Problems in Binder Design: A Helical Face of a Midge Globin

The target is a globin domain-containing protein from Chironomini, a group of midges. Globins are best known as heme proteins that bind oxygen.

Target sequence: MVKTPPFKELTEEQAKLVQTDWDYIKTQANEILYNFFEKFPGNQKQFKAFIGKDLDDIKDTPEFADHAEKIATLFGQVIENLAKDSTKIKELINDMGLRHKDRGISKFAFLEFREAFMDFLRFNVGGSLDGMQAWTDALDSIYHVIFNNLDGTPVH

The binder is a 91-residue miniprotein made of helices joined by loops. It covers a surface built mostly from target helices, where greasy residues (Phe108, Leu111, Phe123, Phe147) sit among charged ones (Glu112, Glu115, Asp119, Arg122, Asp140). Target loops add Thr4, Pro5 and Phe40 at the edges. The binder meets this surface with helices 4 and 5 and the loops beside them.

Starting binder sequence: NLKEEYRELIDKLEELEEKNEDGDDIFEAIFDRLGKSKDYPKGVEEQKELAKEALKDKENRKFLLKLVKGTDPEKWYFLYEKLAMIIKFFN

Predicted structure:
Amino acid sequence: MVKTPPFKELTEEQAKLVQTDWDYIKTQANEILYNFFEKFPGNQKQFKAFIGKDLDDIKDTPEFADHAEKIATLFGQVIENLAKDSTKIKELINDMGLRHKDRGISKFAFLEFREAFMDFLRFNVGGSLDGMQAWTDALDSIYHVIFNNLDGTPVH
Amino acid sequence: NLKEEYRELIDKLEELEEKNEDGDDIFEAIFDRLGKSKDYPKGVEEQKELAKEALKDKENRKFLLKLVKGTDPEKWYFLYEKLAMIIKFFN
């Protein structure tokens, strides 16, 4: 049974902080994905197009950009609905979580992505204490839904 | 000398993981370091037992080690954030 932080809606002010940061970094999807594979190389093998290849050889390929854009598109859809439509957020994440459960992607892989993403934010955006807390609150709620889906219990 | 303290903590975590020991030693090492930091937020004592239980799992110890090896030595106080994440999601 999953024992994650409960799903909590952000305040409108928290959502604005997250959305402002996202608007700044959303065009850097390739760098976000590159940073993830660089920091946690074991995750590259989860992708047939990238398995066994040097990260610097794949980073400029259309396949790499396609995957990075899929991540950014989902994040953008979720972030757009913060403090507006939690049902839509849950629907988007339930769909993604179910697909990753079918692939056998571990909870550790998702937490490694979260760590790499937060590190990217700290390094590239700087962020205020309130902004980084808003991201943490958002990710806790998002990961609540992800982990429940990985355990077979979608969130409604 | 924050960089040296961070390196010592990493060495301790690697030693505990290599010996496949339970989480009590890891928790005590992390808590001792955090308790000496001026930047360490008070109030994590009540989560002590949860942290000890979570770190008995060898995979959780390996995961924590991965997170701290990637952390800037001058920002070792983020170790509380790493431990808190493990407690949140693997307790």
């Amino acid at each position: 049974m999953v024992k994650t932080p409960p799903f909590k809606e952000l305040t409108e002010e928290q959502a604005k902080l997250v959305q402002t940061d996202w608007d700044y970094i959303k065009t850097q999807a390739n760098e976000i994905l590159y940073n993830f594979f660089e920091k946690f190389p074991g995750n590259q093998k989860q992708f047939k197009a990238f398995i066994g290849k040097d990260l610097d050889d794949i980073k400029d390929t259309p396949e790499f950009a396609d995957h990075a854009e899929k991540i950014a598109t989902l994040f953008g859809q979720v972030i757009e609905n913060l403090a507006k439509d939690s049902t839509k957020i849950k629907e988007l994440i339930n769909d993604m979580g179910l697909r990753h459960k079918d692939r056998g992607i571990s909870k550790f892989a998702f937490l490694e992505f979260r760590e790499a993403f937060m590190d990217f934010l700290r390094f590239n955006v700087g962020g205020s204490l309130d902004g980084m807390q808003a991201w943490t609150d958002a990710l806790d709620s998002i990961y609540h839904v992800i982990f429940n889906n990985l355990d077979g219990t979608p969130v409604h | 000398n924050l960089k040296e303290e961070y390196r010592e903590l990493i060495d301790k975590l690697e030693e505990l993981e290599e010996k496949n020991e339970d989480g009590d030693d890891i928790f005590e090492a992390i808590f001792d370091r955090l308790g000496k930091s001026k930047d360490y937020p008070k109030g994590v004592e009540e989560q002590k037992e949860l942290a000890k239980e979570a770190l008995k799992d060898k995979e959780n110890r390996k995961f924590l080690l991965k997170l701290v090896k990637g952390t800037d030595p001058e920002k070792w106080y983020f170790l509380y954030e790493k431990l808190a994440m493990i407690i949140k999601f693997f307790n």

All structures and binding outcomes here are computed; none has been measured. Each design is compared with the best design so far, which at first is the starting one.

1. Q: Binder Phe63, on helix 4, packs against target Phe108, Leu111 and Glu112. Binder Lys88, on helix 5, packs on Pro5 and forms a salt bridge with Asp140, though target Arg114 is a like charge nearby. Are Phe63→Tyr and Lys88→His, made together, something I'd regret ordering, binding-wise?

A: Probably; binding is predicted to get worse, so the starting design stays the best. The model finds no clear placement for the variant, so there are no new contacts to read. Histidine is mostly uncharged at neutral pH and may serve Asp140 less well, but the pair doesn't show which change matters.

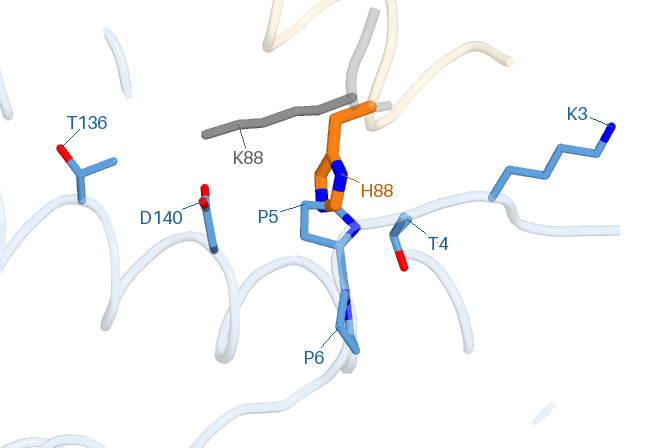
Lys88→His, with the variant laid onto the earlier design's pose: old side chain gray, new one orange, target residues including Pro5 and Asp140 blue. Dashes in these pictures mark polar contacts in a single prediction; the text goes by what most predictions agree on, which may be fewer bonds.

2. Q: Binder Phe89, on helix 5, packs against target Thr4, Pro5, Leu111, Tyr143 and Phe147. Hypothetically, would Phe89→Leu make this binder worse at binding the target or better?

A: Worse, by prediction, and the starting design is kept. The variant gets no reliable pose. Leucine is still greasy but smaller and not aromatic, so it probably fills this broad pocket less completely.

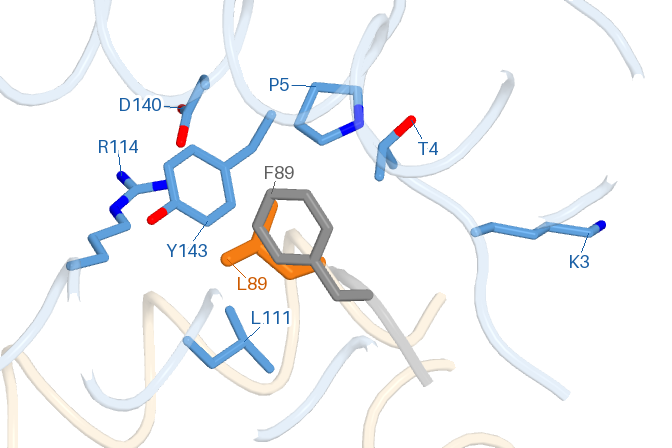
Phe89→Leu, beside target residues including Pro5, Leu111 and Tyr143.

3. Q: Binder Leu67, on helix 4, packs on target Phe40 and against Glu115. If we make Leu67→His, do we lose affinity?

A: Yes, affinity is predicted to fall, and the starting design remains the best. Again the modelled complex is too uncertain to give contacts. A likely reason is that histidine is more polar than leucine and makes a poorer partner for Phe40.

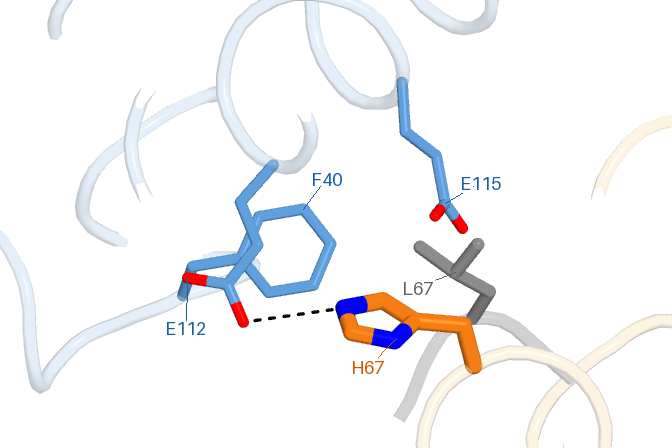
Leu67→His, with target Phe40, Glu112 and Glu115.

4. Q: This design changes Lys88, with its salt bridge to target Asp140, and Phe90, a loop residue near the binder's end that packs on target Lys107, Phe108 and Leu111. Predict the direction in which Lys88→Leu plus Phe90→Arg shifts affinity for the target.

A: Downward; affinity likely drops, and the starting design is still the one to build on. No trustworthy pose emerges. One change removes a charge facing Asp140 and the other puts a charge where a greasy ring sat, so either could plausibly hurt. The pair can't separate them.

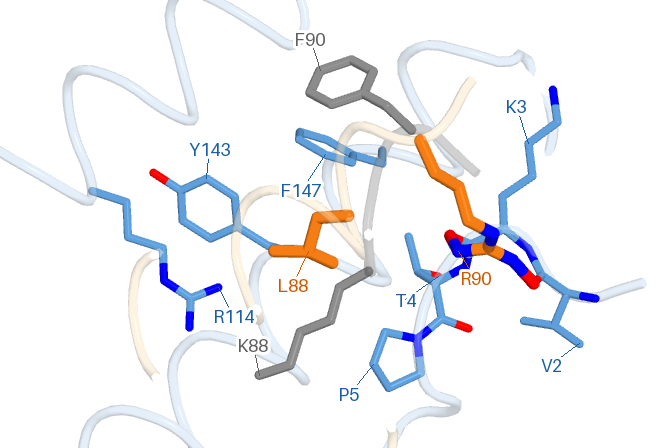
Lys88→Leu and Phe90→Arg, with target residues including Pro5, Arg114 and Phe147.

5. Q: Binder Glu81, on helix 5, forms a salt bridge with target Arg122. Could I trouble you to assess whether Glu81→Leu turns this binder into a better or a worse binder?

A: A worse binder, according to the model, so the starting design holds its place. The variant has no dependable pose. Leucine carries no charge and can't replace the salt bridge, which probably accounts for at least part of the loss.

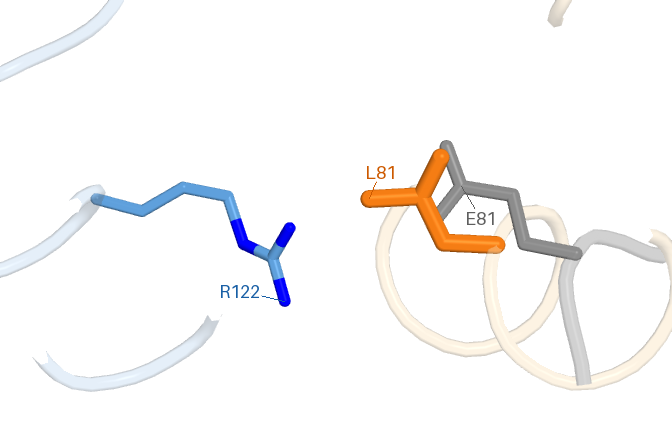
Glu81→Leu, facing target Arg122.

6. Q: Binder Gly70, on helix 4, has no side chain to offer, but its backbone hydrogen-bonds to target Lys39. Is Gly70→Ala something I'd regret ordering, binding-wise?

A: No, it is predicted to improve binding, and this becomes the best design so far. The backbone hydrogen bond to Lys39 remains, and the new methyl group packs on target Phe40. That small greasy contact, gained at no visible cost, may explain the improvement.

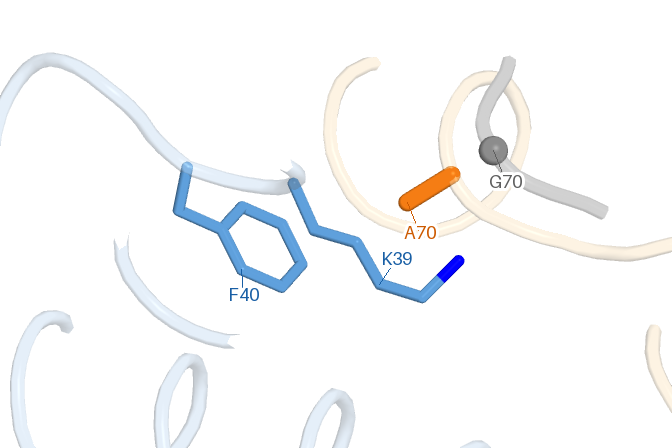
Gly70→Ala, near target Lys39 and Phe40.

7. Q: Binder Phe90 still packs on target Lys107, Phe108 and Leu111. Hypothetically, would Phe90→Leu make this binder worse at binding the target or better?

A: Better, the prediction says, and Leu90 is carried forward with Ala70. Leu90 keeps Phe108 and Leu111 but gives up Lys107. Elsewhere, binder Met85 now also packs on target Arg114, and Phe89 on Asp140. Perhaps a smaller greasy side chain suffices here and lets its neighbors settle closer.

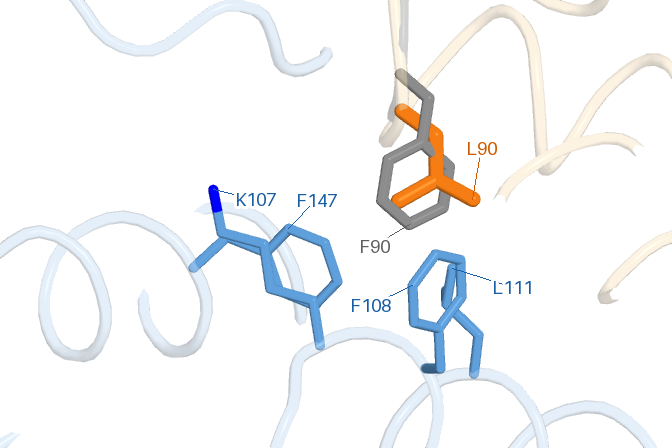
Phe90→Leu, with target Lys107, Phe108, Leu111 and Phe147.

8. Q: Binder Thr71, in the loop after helix 4, only grazes target Glu115. If we make Thr71→Tyr, do we lose affinity?

A: Yes, affinity is expected to fall, and the design with Ala70 and Leu90 stays the best. Yet Tyr71 appears to gain contacts: its side chain hydrogen-bonds to both the backbone and the side chain of Glu115, and it packs on Glu115 and Asp119. The contacts don't explain this result.

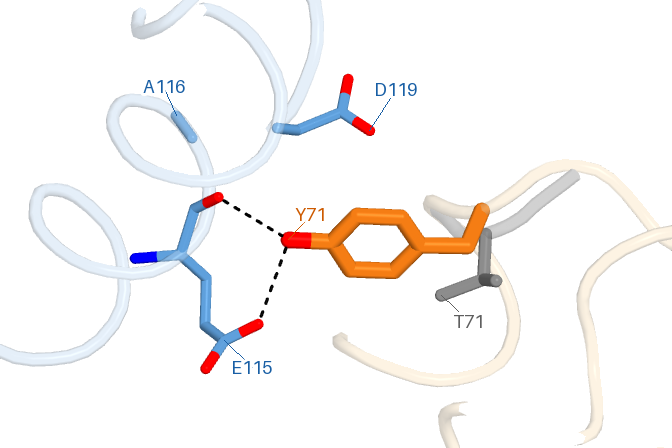
Thr71→Tyr, beside target Glu115, Ala116 and Asp119.

9. Q: Binder Phe63 packs on target Phe108, Leu111 and Glu112, while binder Phe78, on helix 5, packs on target Arg122. Predict the direction in which Phe63→Tyr plus Phe78→Leu shifts affinity for the target.

A: Neither direction; affinity is likely about unchanged, and the best design so far is not replaced. Tyr63 and Leu78 touch the same target residues as the phenylalanines did. Tyrosine keeps the aromatic ring and leucine keeps a greasy surface, which may be enough, though opposite effects could also cancel.

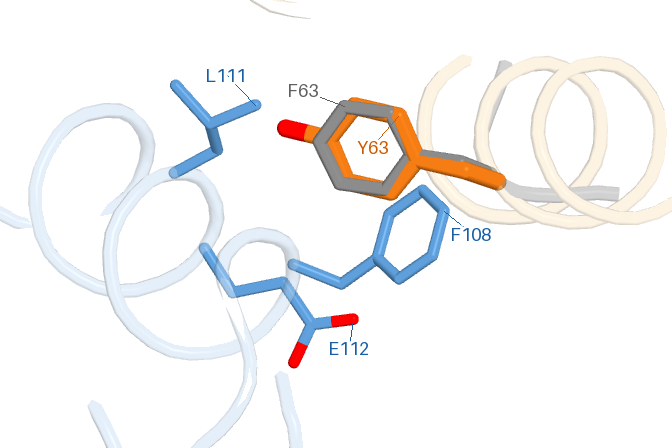
Phe63→Tyr, with target Phe108, Leu111 and Glu112.

10. Q: Binder Lys82, on helix 5, packs against target Glu115 and forms a salt bridge with it. Could I trouble you to assess whether Lys82→Ala turns this binder into a better or a worse binder?

A: A worse binder, by prediction, so Lys82 stays. Ala82 has no lasting contact with the target. Losing the positive charge that pairs with Glu115 is the likely reason.

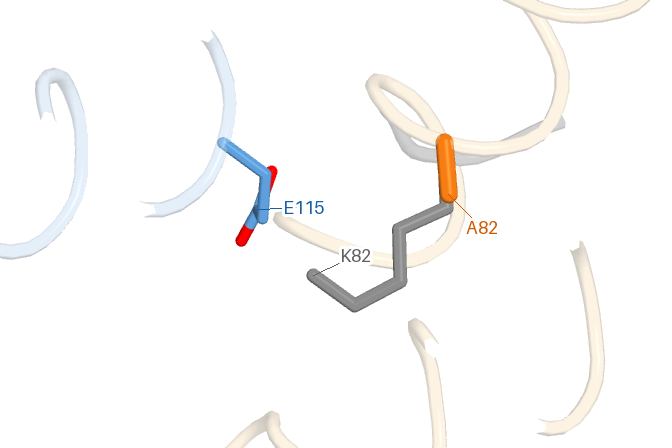
Lys82→Ala, opposite target Glu115.

11. Q: Binder Lys66, on helix 4, packs on target Phe40 and forms a salt bridge with Glu112. Is Lys66→Arg something I'd regret ordering, binding-wise?

A: Not really; predicted binding is about the same, and the best design so far keeps its lysine. Arg66 packs on Phe40 and pairs with Glu112 just as Lys66 did. Both side chains are long and positively charged, which probably makes them interchangeable here.

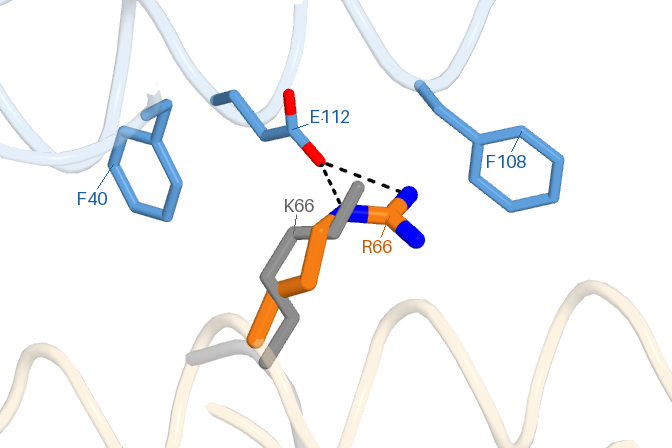
Lys66→Arg, with target Phe40, Phe108 and Glu112.

12. Q: Binder Ala70 packs on target Phe40, and its backbone hydrogen-bonds to Lys39. Binder Leu90 packs on Phe108 and Leu111. Hypothetically, would Ala70→Ile plus Leu90→Thr make this binder worse at binding the target or better?

A: Worse, the model suggests, so Ala70 and Leu90 both stay. Ile70 packs on Lys39 and Phe40 but loses the backbone hydrogen bond, and Thr90 makes only faint contact with Lys3, Phe108 and Leu111. Lys66 also stops packing on Phe40, and Lys82 comes near the like charge of Arg122. Threonine's smaller, more polar side chain may weaken the greasy contact, but the blame can't be divided.

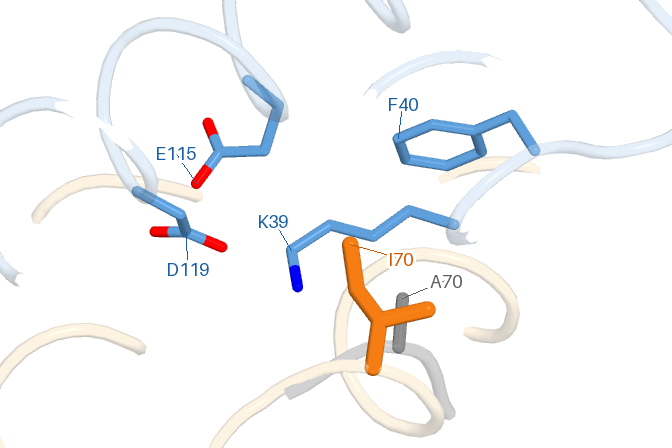
Ala70→Ile, with target Lys39, Phe40, Glu115 and Asp119.

13. Q: Binder Glu74, in the loop before helix 5, has no lasting contact with the target, and binder Phe78 packs on target Arg122. If we make Glu74→Arg and Phe78→Tyr together, do we lose affinity?

A: No, we are predicted to gain it, and both changes join the best design so far. Arg74 forms a salt bridge with target Asp119 and packs on Phe123, while Tyr78 still packs on Arg122. Thr71 gains a hydrogen bond to Glu115, though Ala70 loses its backbone bond to Lys39 and Lys82 sits near Arg122. The new charge pairing is a plausible source of the gain, but neither change was tried alone.

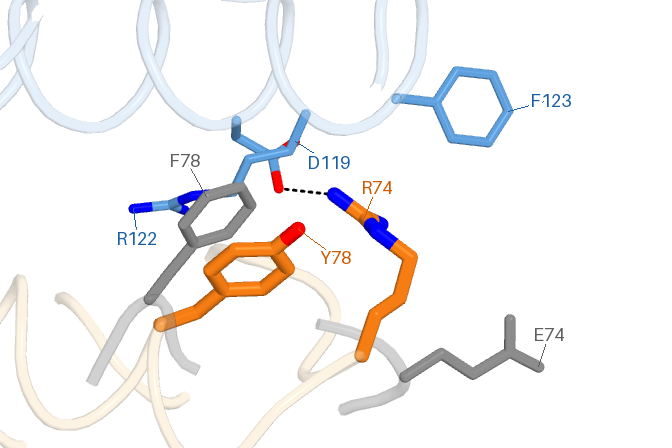
Glu74→Arg and Phe78→Tyr, with the old binder laid onto the new pose and target Asp119, Arg122 and Phe123 shown.

14. Q: Binder Asp39 sits in a loop and has no lasting contact with the target. Predict the direction in which Asp39→Glu shifts affinity for the target.

A: Neither direction; affinity is likely about unchanged, and the best design so far stands. Glu39 makes no steady contact either. The change keeps the negative charge and adds only a little length, away from the main contacts, so a small effect is unsurprising.

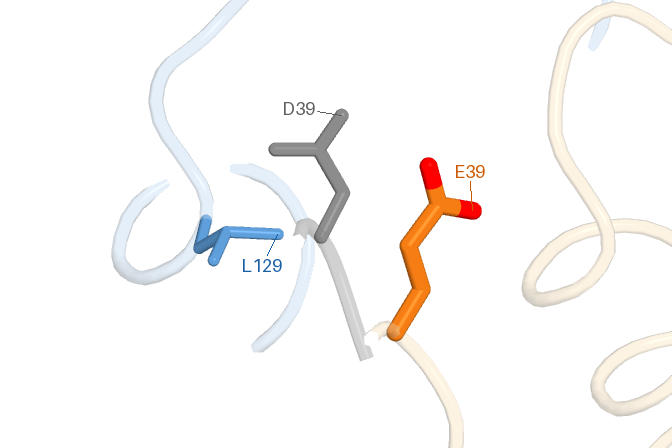
Asp39→Glu, with target Leu129.

15. Q: With Arg74 and Tyr78 now in place, binder Lys82 still packs on and pairs with target Glu115, but also lies near the like charge of Arg122. Could I trouble you to assess whether Lys82→Ala turns this binder into a better or a worse binder?

A: A worse binder, on the model's evidence, so the lysine is kept. Ala82 again has no steady contact. Thr71 loses its hydrogen bond to Glu115 and its packing on Asp119, and Arg74 no longer packs on Phe123. Glu59 now packs on Phe108 and Tyr78 hydrogen-bonds to Asp119, evidently without making up the difference. Losing the charge pair with Glu115 probably outweighs any relief from Arg122.

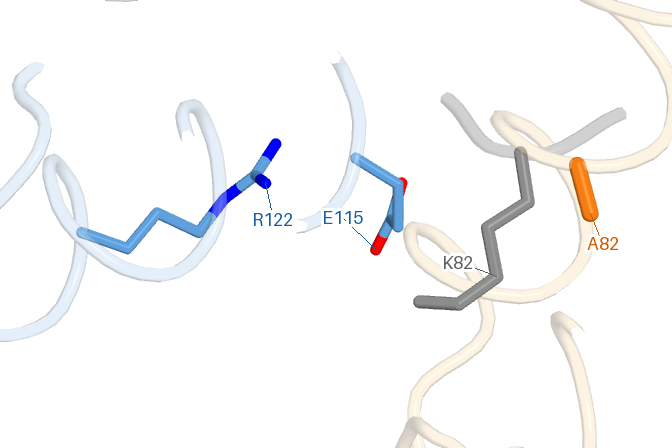
Lys82→Ala, with target Glu115 and Arg122.

16. Q: Binder Ala54, on helix 3, has no steady contact with the target. Is Ala54→Val something I'd regret ordering, binding-wise?

A: Probably; binding is predicted to get much worse, and Ala54 remains. The variant has no clear pose, and lost target contacts can't be the direct cause, since Ala54 made none. Valine is bulkier, so it may disturb the binder's own packing, but that is a guess.

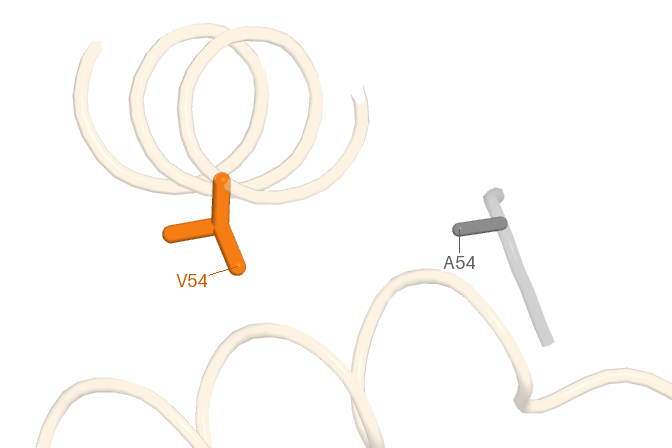
Ala54→Val, with the variant laid onto the earlier design's pose and no target residue close enough to draw.

17. Q: Binder Asp11, on helix 1, has no steady contact with the target. Binder Thr71 now hydrogen-bonds to target Glu115 and packs on Glu115 and Asp119. Hypothetically, would Asp11→Lys plus Thr71→Tyr make this binder worse at binding the target or better?

A: Much worse, by prediction, so neither change is kept. Lys11 still touches nothing, and Tyr71 only brushes Glu115. Lys66 stops packing on Glu112 and Arg74 on Phe123, while Glu59 gains packing on Phe108, Ala70 regains its backbone bond to Lys39, and Lys82 moves away from Arg122. The lost threonine contacts may contribute, but the share due to Asp11→Lys is unknown.

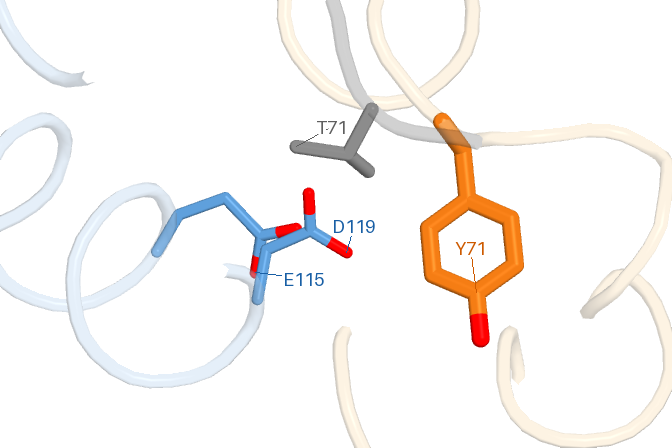
Thr71→Tyr, with target Glu115 and Asp119.

The overall best is therefore the design that introduced Arg74 and Tyr78. It differs from the start by Gly70→Ala, Glu74→Arg, Phe78→Tyr and Phe90→Leu, and is predicted to bind far better.

Final binder sequence: NLKEEYRELIDKLEELEEKNEDGDDIFEAIFDRLGKSKDYPKGVEEQKELAKEALKDKENRKFLLKLVKATDPRKWYYLYEKLAMIIKFLN

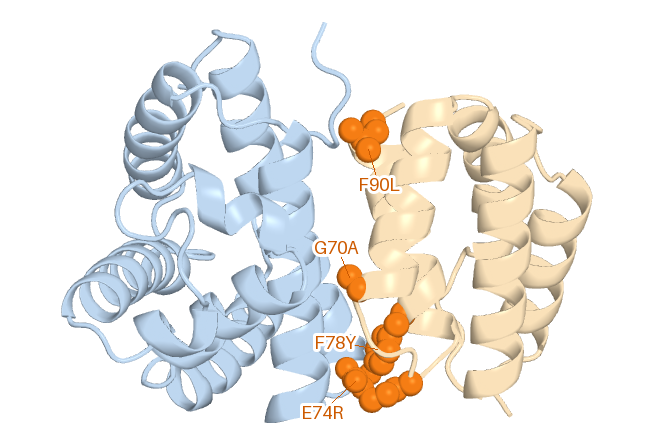
The whole final complex, target pale blue and binder pale orange, with side chains that differ from the start as orange spheres.

What does this target want from a binder? The predictions favor greasy side chains over its greasy patches: Phe89 in the pocket around Pro5, Leu111 and Tyr143, Leu67 on Phe40, and Leu90 on Phe108 and Leu111. Position 63 favors an aromatic ring; tyrosine appears tolerable there, though it was only tried alongside other changes. Position 78 seems flexible, since phenylalanine, leucine and tyrosine all pack on Arg122.

Charges should answer the target's own. The predictions favor lysine at 82 for Glu115, lysine or arginine at 66 for Glu112, and glutamate at 81 for Arg122. Lysine at 88 for Asp140 and arginine at 74 for Asp119 also look useful, but those positions were only changed in pairs.

Small residues matter too. Alanine beats glycine at 70, and threonine is favored over tyrosine at 71. The predictions advise against removing charge at 81 or 82, putting histidine at 67, or shrinking Phe89. They also warn against adding bulk at 54, even though that residue never touches the target. Polar or charged replacements at 90 look risky, with the doubt that each was tested beside another change.